The starting design was a 64-residue helical minibinder set against a putative peptidoglycan-binding domain-containing protein from Lysobacter, of which the sequence here may be a single domain.

Starting binder: MEEFSEEAIGDAFLRLFKFLAGNEEKWKSLSREKRKLIFEIAERYGEREIDEEEFKRLIEKILQ

Target: MKREQAEVIYLKRYWEPKGFCAIENLRTALMIYDWTITSGKAVREVQIVLAEEFSKNVPINNSMGKRTIDAINSVEDQGLLVQRIAVARKRYYTALTVDKDGRPNAKVKFLKGWHNRVDDCLRVSP

The predicted pose of the binder on its target:
């Protein structure tokens, strides 16, 4: 009954963590991976940041493939990359708290917790 | 329904990365296969298949 959903969840976990082991910068890997745990579109949002803010030729396909990993690792200033991804992640959460009319929905009560998690990821230091 | 799943996995990886931040040079020196093994161990810890003591022991052994 729930077997197909469990298999999809397990497949996502196996593939997503294994792909992230190729990201060289630990804080970048953490920020992206932590976002993917609860957000099915996180990789797509990261790809948009890479394309629009870092001029990388990356597909916008929500898949952590070789081209996306290579684009991530090719950014010289990984600290800036982590910061721009964190901004995108916070904007993503804020967008979840409004309905189609632009008014706050019930999710607004989770926003502070979501932003705090992003800050936790940013505060991981060597 | 998913209490051990997404939140527990996310917390296990946050704990892993806090530990790795103190060992970044060793992390960078690891093969891709050993990095994958570390991530699999964190998943097992988040799924409660191993406890915290075994999680730390296995990670430390790989980093040696």
């Amino acid at each position: 009954m729930k077997r197909e959903q469990a298999e999809v969840i397990y497949l996502k976990r196996y593939w997503e963590p294994k792909g992230f082991c190729a990201i060289e910068n630990l804080r970048t890997a953490l920020m992206i991976y932590d976002w993917t745990i609860t957000s099915g579109k996180a990789v797509r949002e990261v790809q948009i940041v890479l394309a629009e803010e870092f001029s990388k030729n990356v597909p916008i396909n929500n898949s952590m493939g070789k081209r996306t990993i290579d684009a991530i690792n090719s950014v010289e200033d990984q600290g800036l990359l982590v910061q721009r991804i964190a901004v995108a992640r916070k904007r993503y959460y804020t967008a979840l708290t409004v309905d189609k009319d632009g008014r706050p929905n019930a999710k607004v009560k989770f926003l502070k917790g979501w932003h705090n998690r992003v800050d936790d990821c940013l505060r991981v230091s060597p | 329904m998913e209490e051990f799943s997404e939140e527990a996995i996310g917390d296990a990886f946050l704990r892993l990365f806090k530990f790795l931040a103190g060992n970044e040079e060793k992390w960078k020196s690891l093969s891709r296969e050993k990095r994958k093994l570390i991530f699999e161990i964190a998943e097992r810890y988040g799924e409660r298949e191993i406890d915290e003591e075994e999680f730390k022991r296995l990670i430390e052994k790989i980093l040696q």

All structures were computed, so every effect on binding is a prediction and not a measurement.

Binder helix 1 laid F13, L14 and F17 across a surface that included target L26, L30 and Y33, while binder D11 and the backbone of G10 engaged target R117. Helix 2 also touched target L26, and helix 3 rested on the target stretch from P17 to A22. Each design was made from the current lead, initially this starting binder, and compared with it.

L14H was predicted to weaken binding. The leucine, in helix 1, had nestled against target L30, R117 and D120, and with histidine the binder could not be placed reliably. A rigid, polar ring was probably a poor substitute for a branched hydrocarbon here.

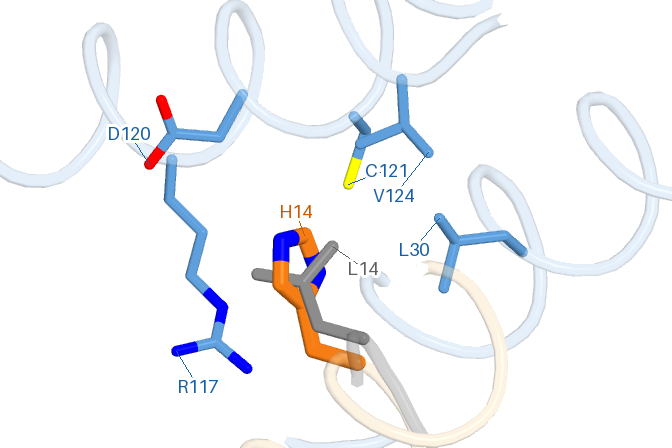
L14H beside target L30, R117 and D120, with the old side chain in gray, the new one in orange and target residues in blue. Only one of the repeated predictions is pictured each time, with dashes for its possible hydrogen bonds; a bond that most other predictions lack is treated as absent in the text.

K36M, in helix 3, left predicted binding about the same and was not kept. Lysine had touched target K18 and C21, whereas methionine touched Y14 and C21. The binder shifted and its E24 left target L26, so contacts seem to have been traded without net gain.

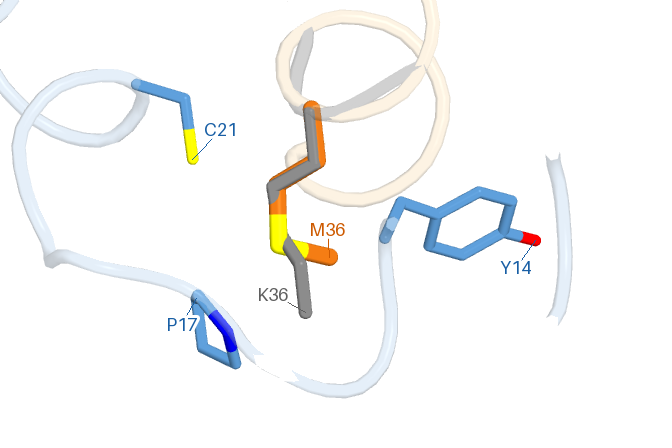
K36M near target Y14, P17 and C21, with the old binder laid onto the new pose.

For R44P, the predicted effect was strongly negative. The arginine had made no consistent contact with the target, yet the proline design had no dependable binding mode. Proline lacks the backbone amide hydrogen that a helix uses, so the likely cause was distortion of helix 3.

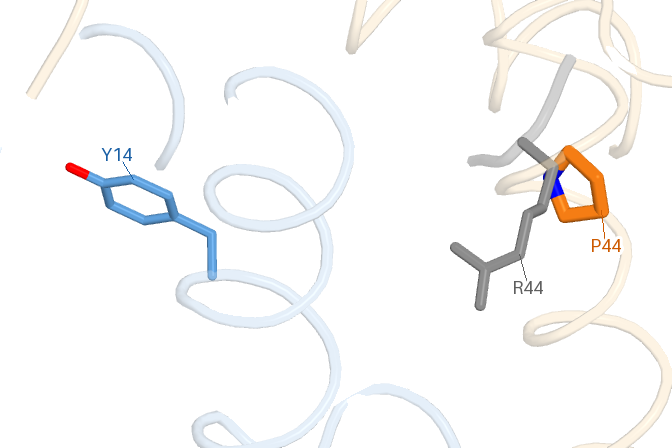
R44P with target Y14.

G10A made little difference to predicted binding, and glycine stayed. Alanine preserved the backbone hydrogen bond from helix 1 to target R117 and added contact with target I37, which binder E6 in turn lost. There was apparently room for a methyl group but little reward for it.

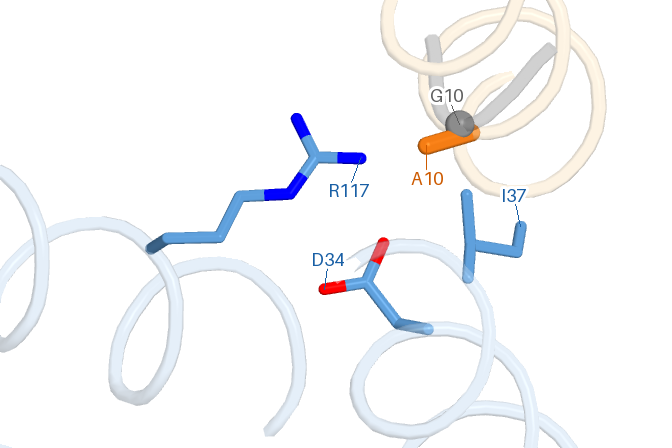
G10A among target D34, I37 and R117.

F17E was predicted to impair binding. The phenylalanine in helix 1 had covered target L26 and L30, and no convincing complex emerged with glutamate. Burying a carboxylate against leucines would cost it its water without supplying a partner, a plausible source of the loss.

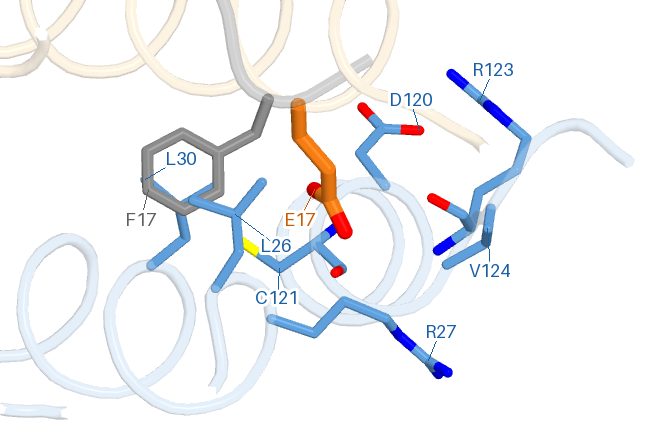
F17E with nearby target residues, including L26, R27 and L30.

The predicted effect of F39P was negative. The aromatic ring had linked helix 3 to target P17, F20 and C21, and with proline the binder's position became uncertain. Loss of the ring, disruption of the helix or both could have been responsible.

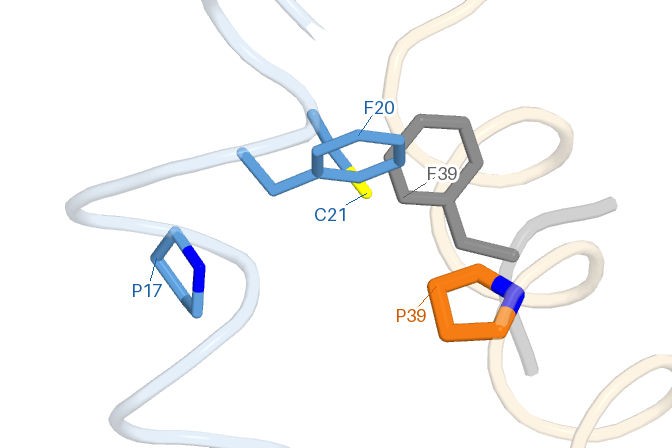
F39P opposite target P17, F20 and C21.

R32M was predicted to improve binding, and this design became the current lead. Arginine at this helix 3 position had touched target A22, while methionine reached both C21 and A22. The binder moved, and its F39 lost target P17. A flexible, uncharged side chain probably suited these small nonpolar residues better than a charged one.

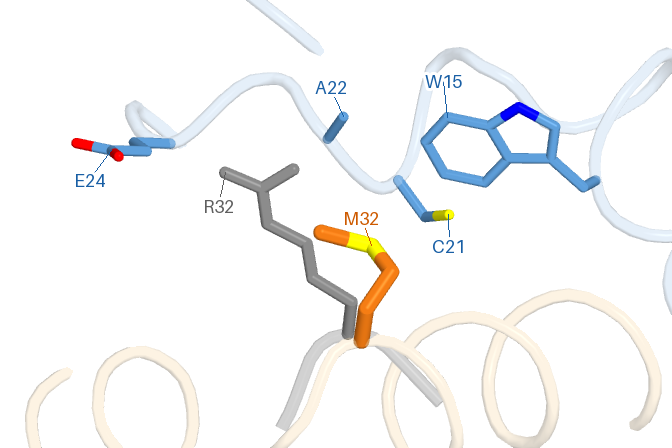
R32M near target W15, C21, A22 and E24.

With M32 in place, K36D had an essentially neutral predicted effect and was set aside. In the current lead, the lysine lay against target W15 and C21, and aspartate met target K18 instead. As the binder shifted, its R35 gained contact with target C21 and a salt bridge to target E24, perhaps offsetting the lost packing.

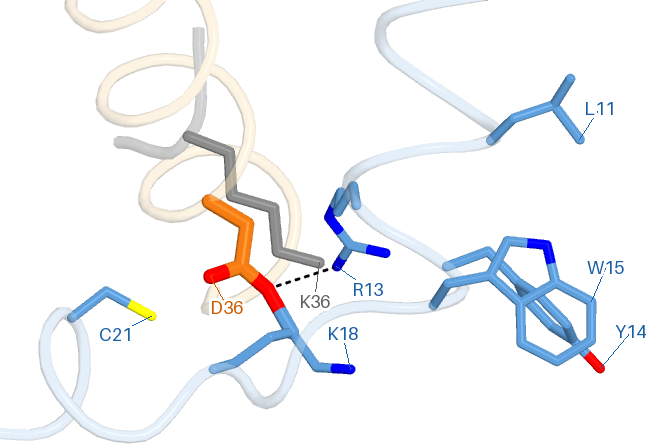
K36D with surrounding target residues, including W15, K18 and C21.

R35K was predicted neither to strengthen nor to weaken binding, so arginine remained. In helix 3 it had only grazed target C21, and lysine settled more fully against that residue in a shifted pose. Both side chains are long and positive, which may explain their equivalence.

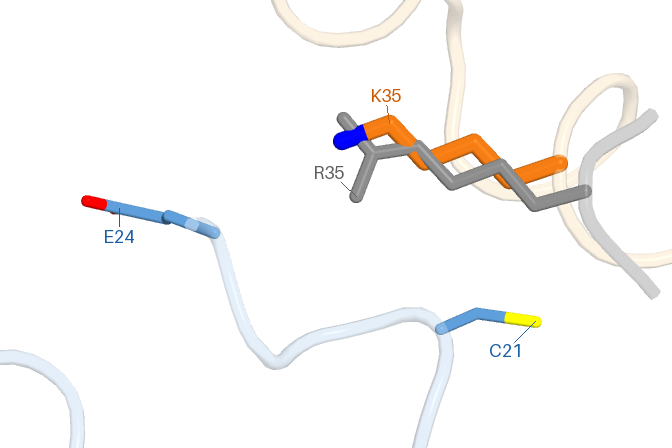
R35K beside target C21 and E24.

Predicted binding held roughly steady with D11E, which was not adopted. Either acid formed the salt bridge from helix 1 to target R117, suggesting that the pairing could absorb an extra methylene. The binder adjusted, its R35 closing on target C21 and its A21 leaving target S125.

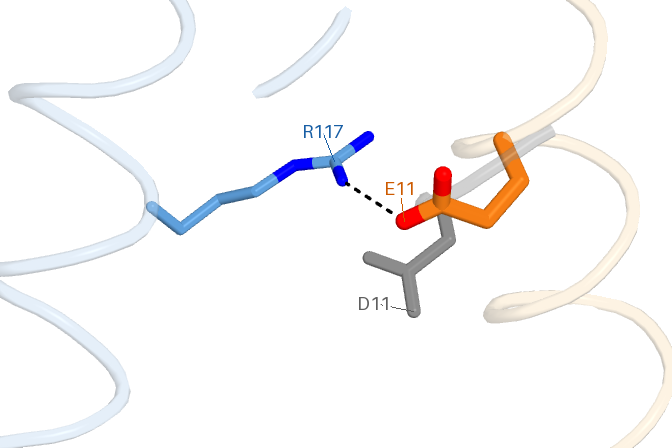
D11E with target R117.

F39Y brought no appreciable change in predicted binding and was not retained. Phenylalanine had contacted target F20 and C21, and tyrosine added P17. In the altered pose, binder R35 met target C21 and paired with target E24, while binder E40 paired with target K18. The contacts did not explain why these additions, salt bridges included, yielded no benefit.

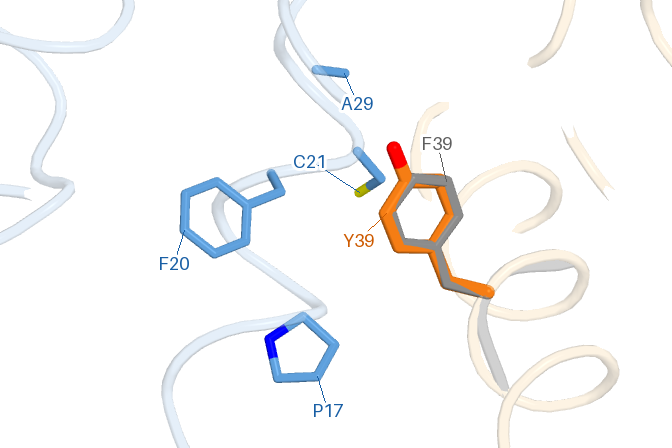
F39Y near target P17, F20, C21 and A29, with the old binder superimposed on the new pose.

The predicted effect of G22E was negligible, and the current lead stood. This helix 1 glycine had just brushed target P126, and glutamate found no lasting partner. The binder shifted, gaining a hydrogen bond from its E43 to target Y33 and losing the contact between its E24 and target L26. Position 22 appeared to be peripheral.

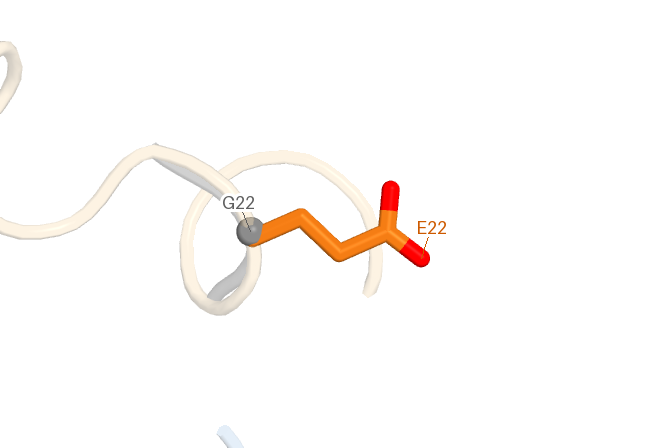
G22E with the old binder laid onto the new pose and no target residue close enough to draw.

F17N was predicted to weaken binding. In the current lead the ring rested on target L26, A29 and L30, whereas the asparagine design had no well-defined placement. Since both neutral asparagine and charged glutamate fared poorly, the shared problem was probably the loss of a large hydrophobic group, beyond any penalty for charge.

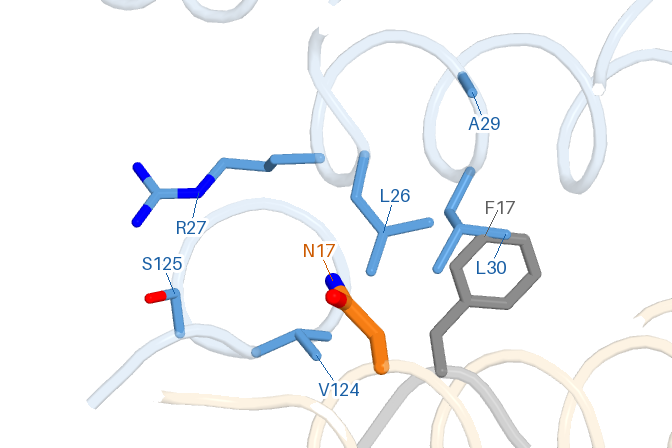
F17N with neighboring target residues, including L26, A29 and L30.

E43F was predicted to strengthen binding and joined R32M in the current lead. The glutamate in helix 3 had lacked a stable partner, while phenylalanine lay against target K12, R13 and Y33. The ring may have profited from the tyrosine and the hydrocarbon stems of the two basic residues. Repositioning could also have contributed: binder R35 gained target C21, binder F39 regained target P17, and binder K36 exchanged target C21 for target K18.

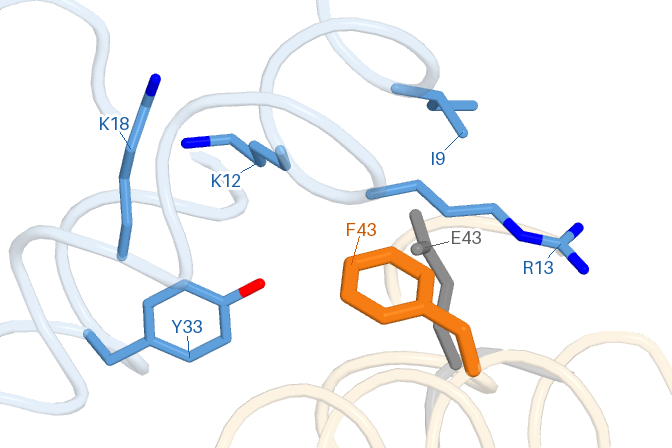
E43F with nearby target residues, including K12, R13 and Y33.

A21L was predicted to improve binding greatly and was carried forward with R32M and E43F. Alanine in helix 1 had reached only target P126, but leucine spanned L26, R27, V124 and P126. It probably filled a largely nonpolar space between a target helix and the loop at the chain's end. In the new pose, binder K18 hydrogen-bonded to the backbone of target S125 and touched P126. The gain came even though binder F43 left target K12 and R13, and binder E40 lost a salt bridge to R13.

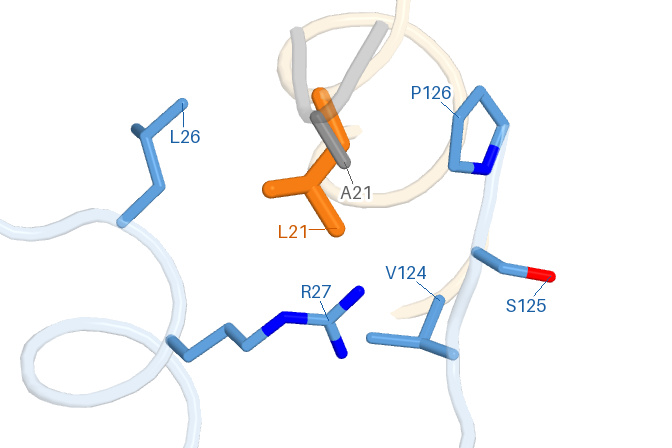
A21L among target L26, R27, V124, S125 and P126.

F39Y, made on this new background, again had a neutral predicted effect and was left out. Phenylalanine now touched only target C21. Tyrosine extended to target W15 and F20 as well, and binder R35 formed a salt bridge with target E24. Either aromatic ring evidently served, with no clear advantage from the hydroxyl.

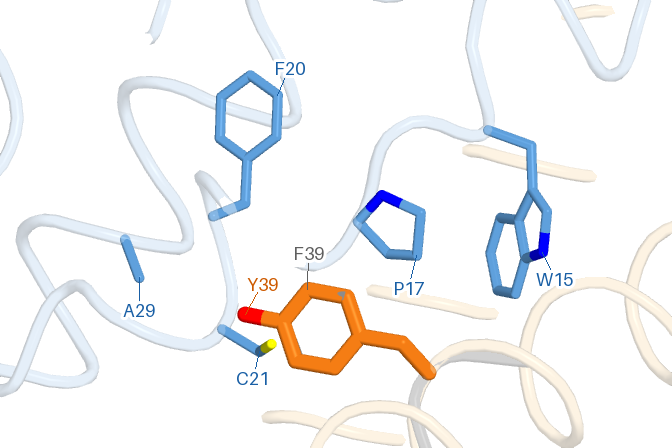
F39Y near target W15, F20 and C21, with the old binder overlaid on the new pose.

E47D scarcely altered predicted binding, so glutamate was kept. Although the pose moved, neither acid held a persistent contact with the target from this part of helix 3, and shortening the side chain presumably had little to disturb.

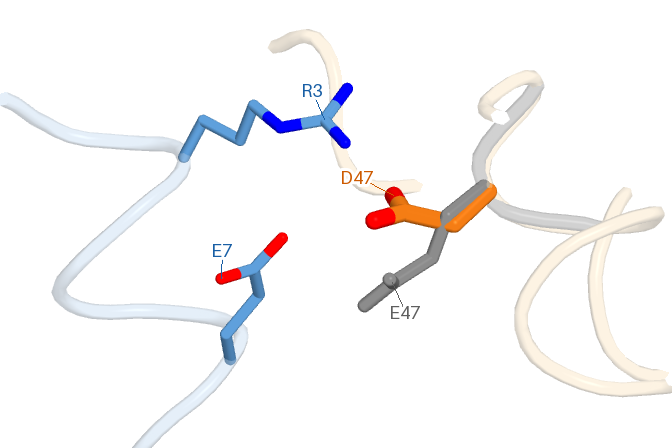
E47D with target R3 and E7, the old binder being laid onto the new pose.

With E40Y, binding was predicted to stay about level, and the replacement was not taken up. Glutamate in helix 3 had leaned on target L11, while tyrosine made no sustained contact. That suggested the L11 contact contributed little.

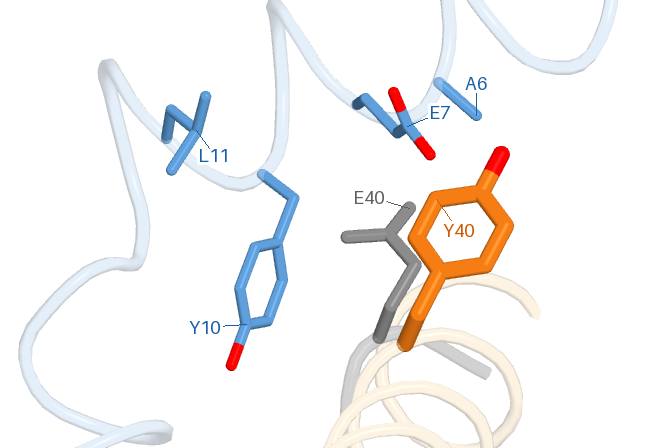
E40Y near target A6, E7, Y10 and L11.

The best design overall combined A21L, R32M and E43F. It had a confidently modeled interface and was predicted to bind far better than the starting binder.

Final binder: MEEFSEEAIGDAFLRLFKFLLGNEEKWKSLSMEKRKLIFEIAFRYGEREIDEEEFKRLIEKILQ

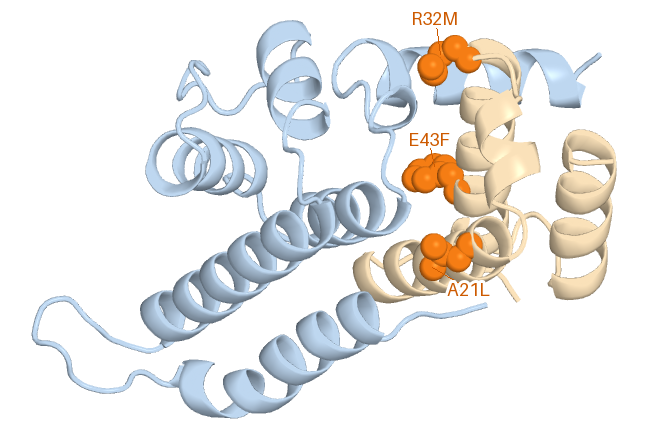
The whole final complex, with the target in pale blue, the binder in pale orange and the side chains introduced by A21L, R32M and E43F as orange spheres.

Against this target, the predictions favored a continuous hydrophobic face on binder helix 1. That meant leucine at 14 against target L30, R117, D120 and C121, phenylalanine at 17 over target L26, A29 and L30, and leucine in place of alanine at 21, between target L26 and the terminal loop. Alongside them, either acid at binder position 11 paired with target R117, and glycine or alanine fitted at 10. Binder F13 on target Y33, binder K18 on the terminal loop, and binder L20 and W27 on target L26 also belonged to the interface, though they were never varied.

On helix 3, the predictions favored methionine at 32 beside target C21 and A22, an aromatic ring at 39, and phenylalanine over glutamate at 43, whose partners changed with the pose and which ended against target Y10. The replacements tried at binder positions 22, 35, 36, 40 and 47 mattered little, and added salt bridges did not reliably bring a gain. The predictions argued against polar side chains at 14 or 17 and against proline within helix 3, even at a position that made no steady contact with the target.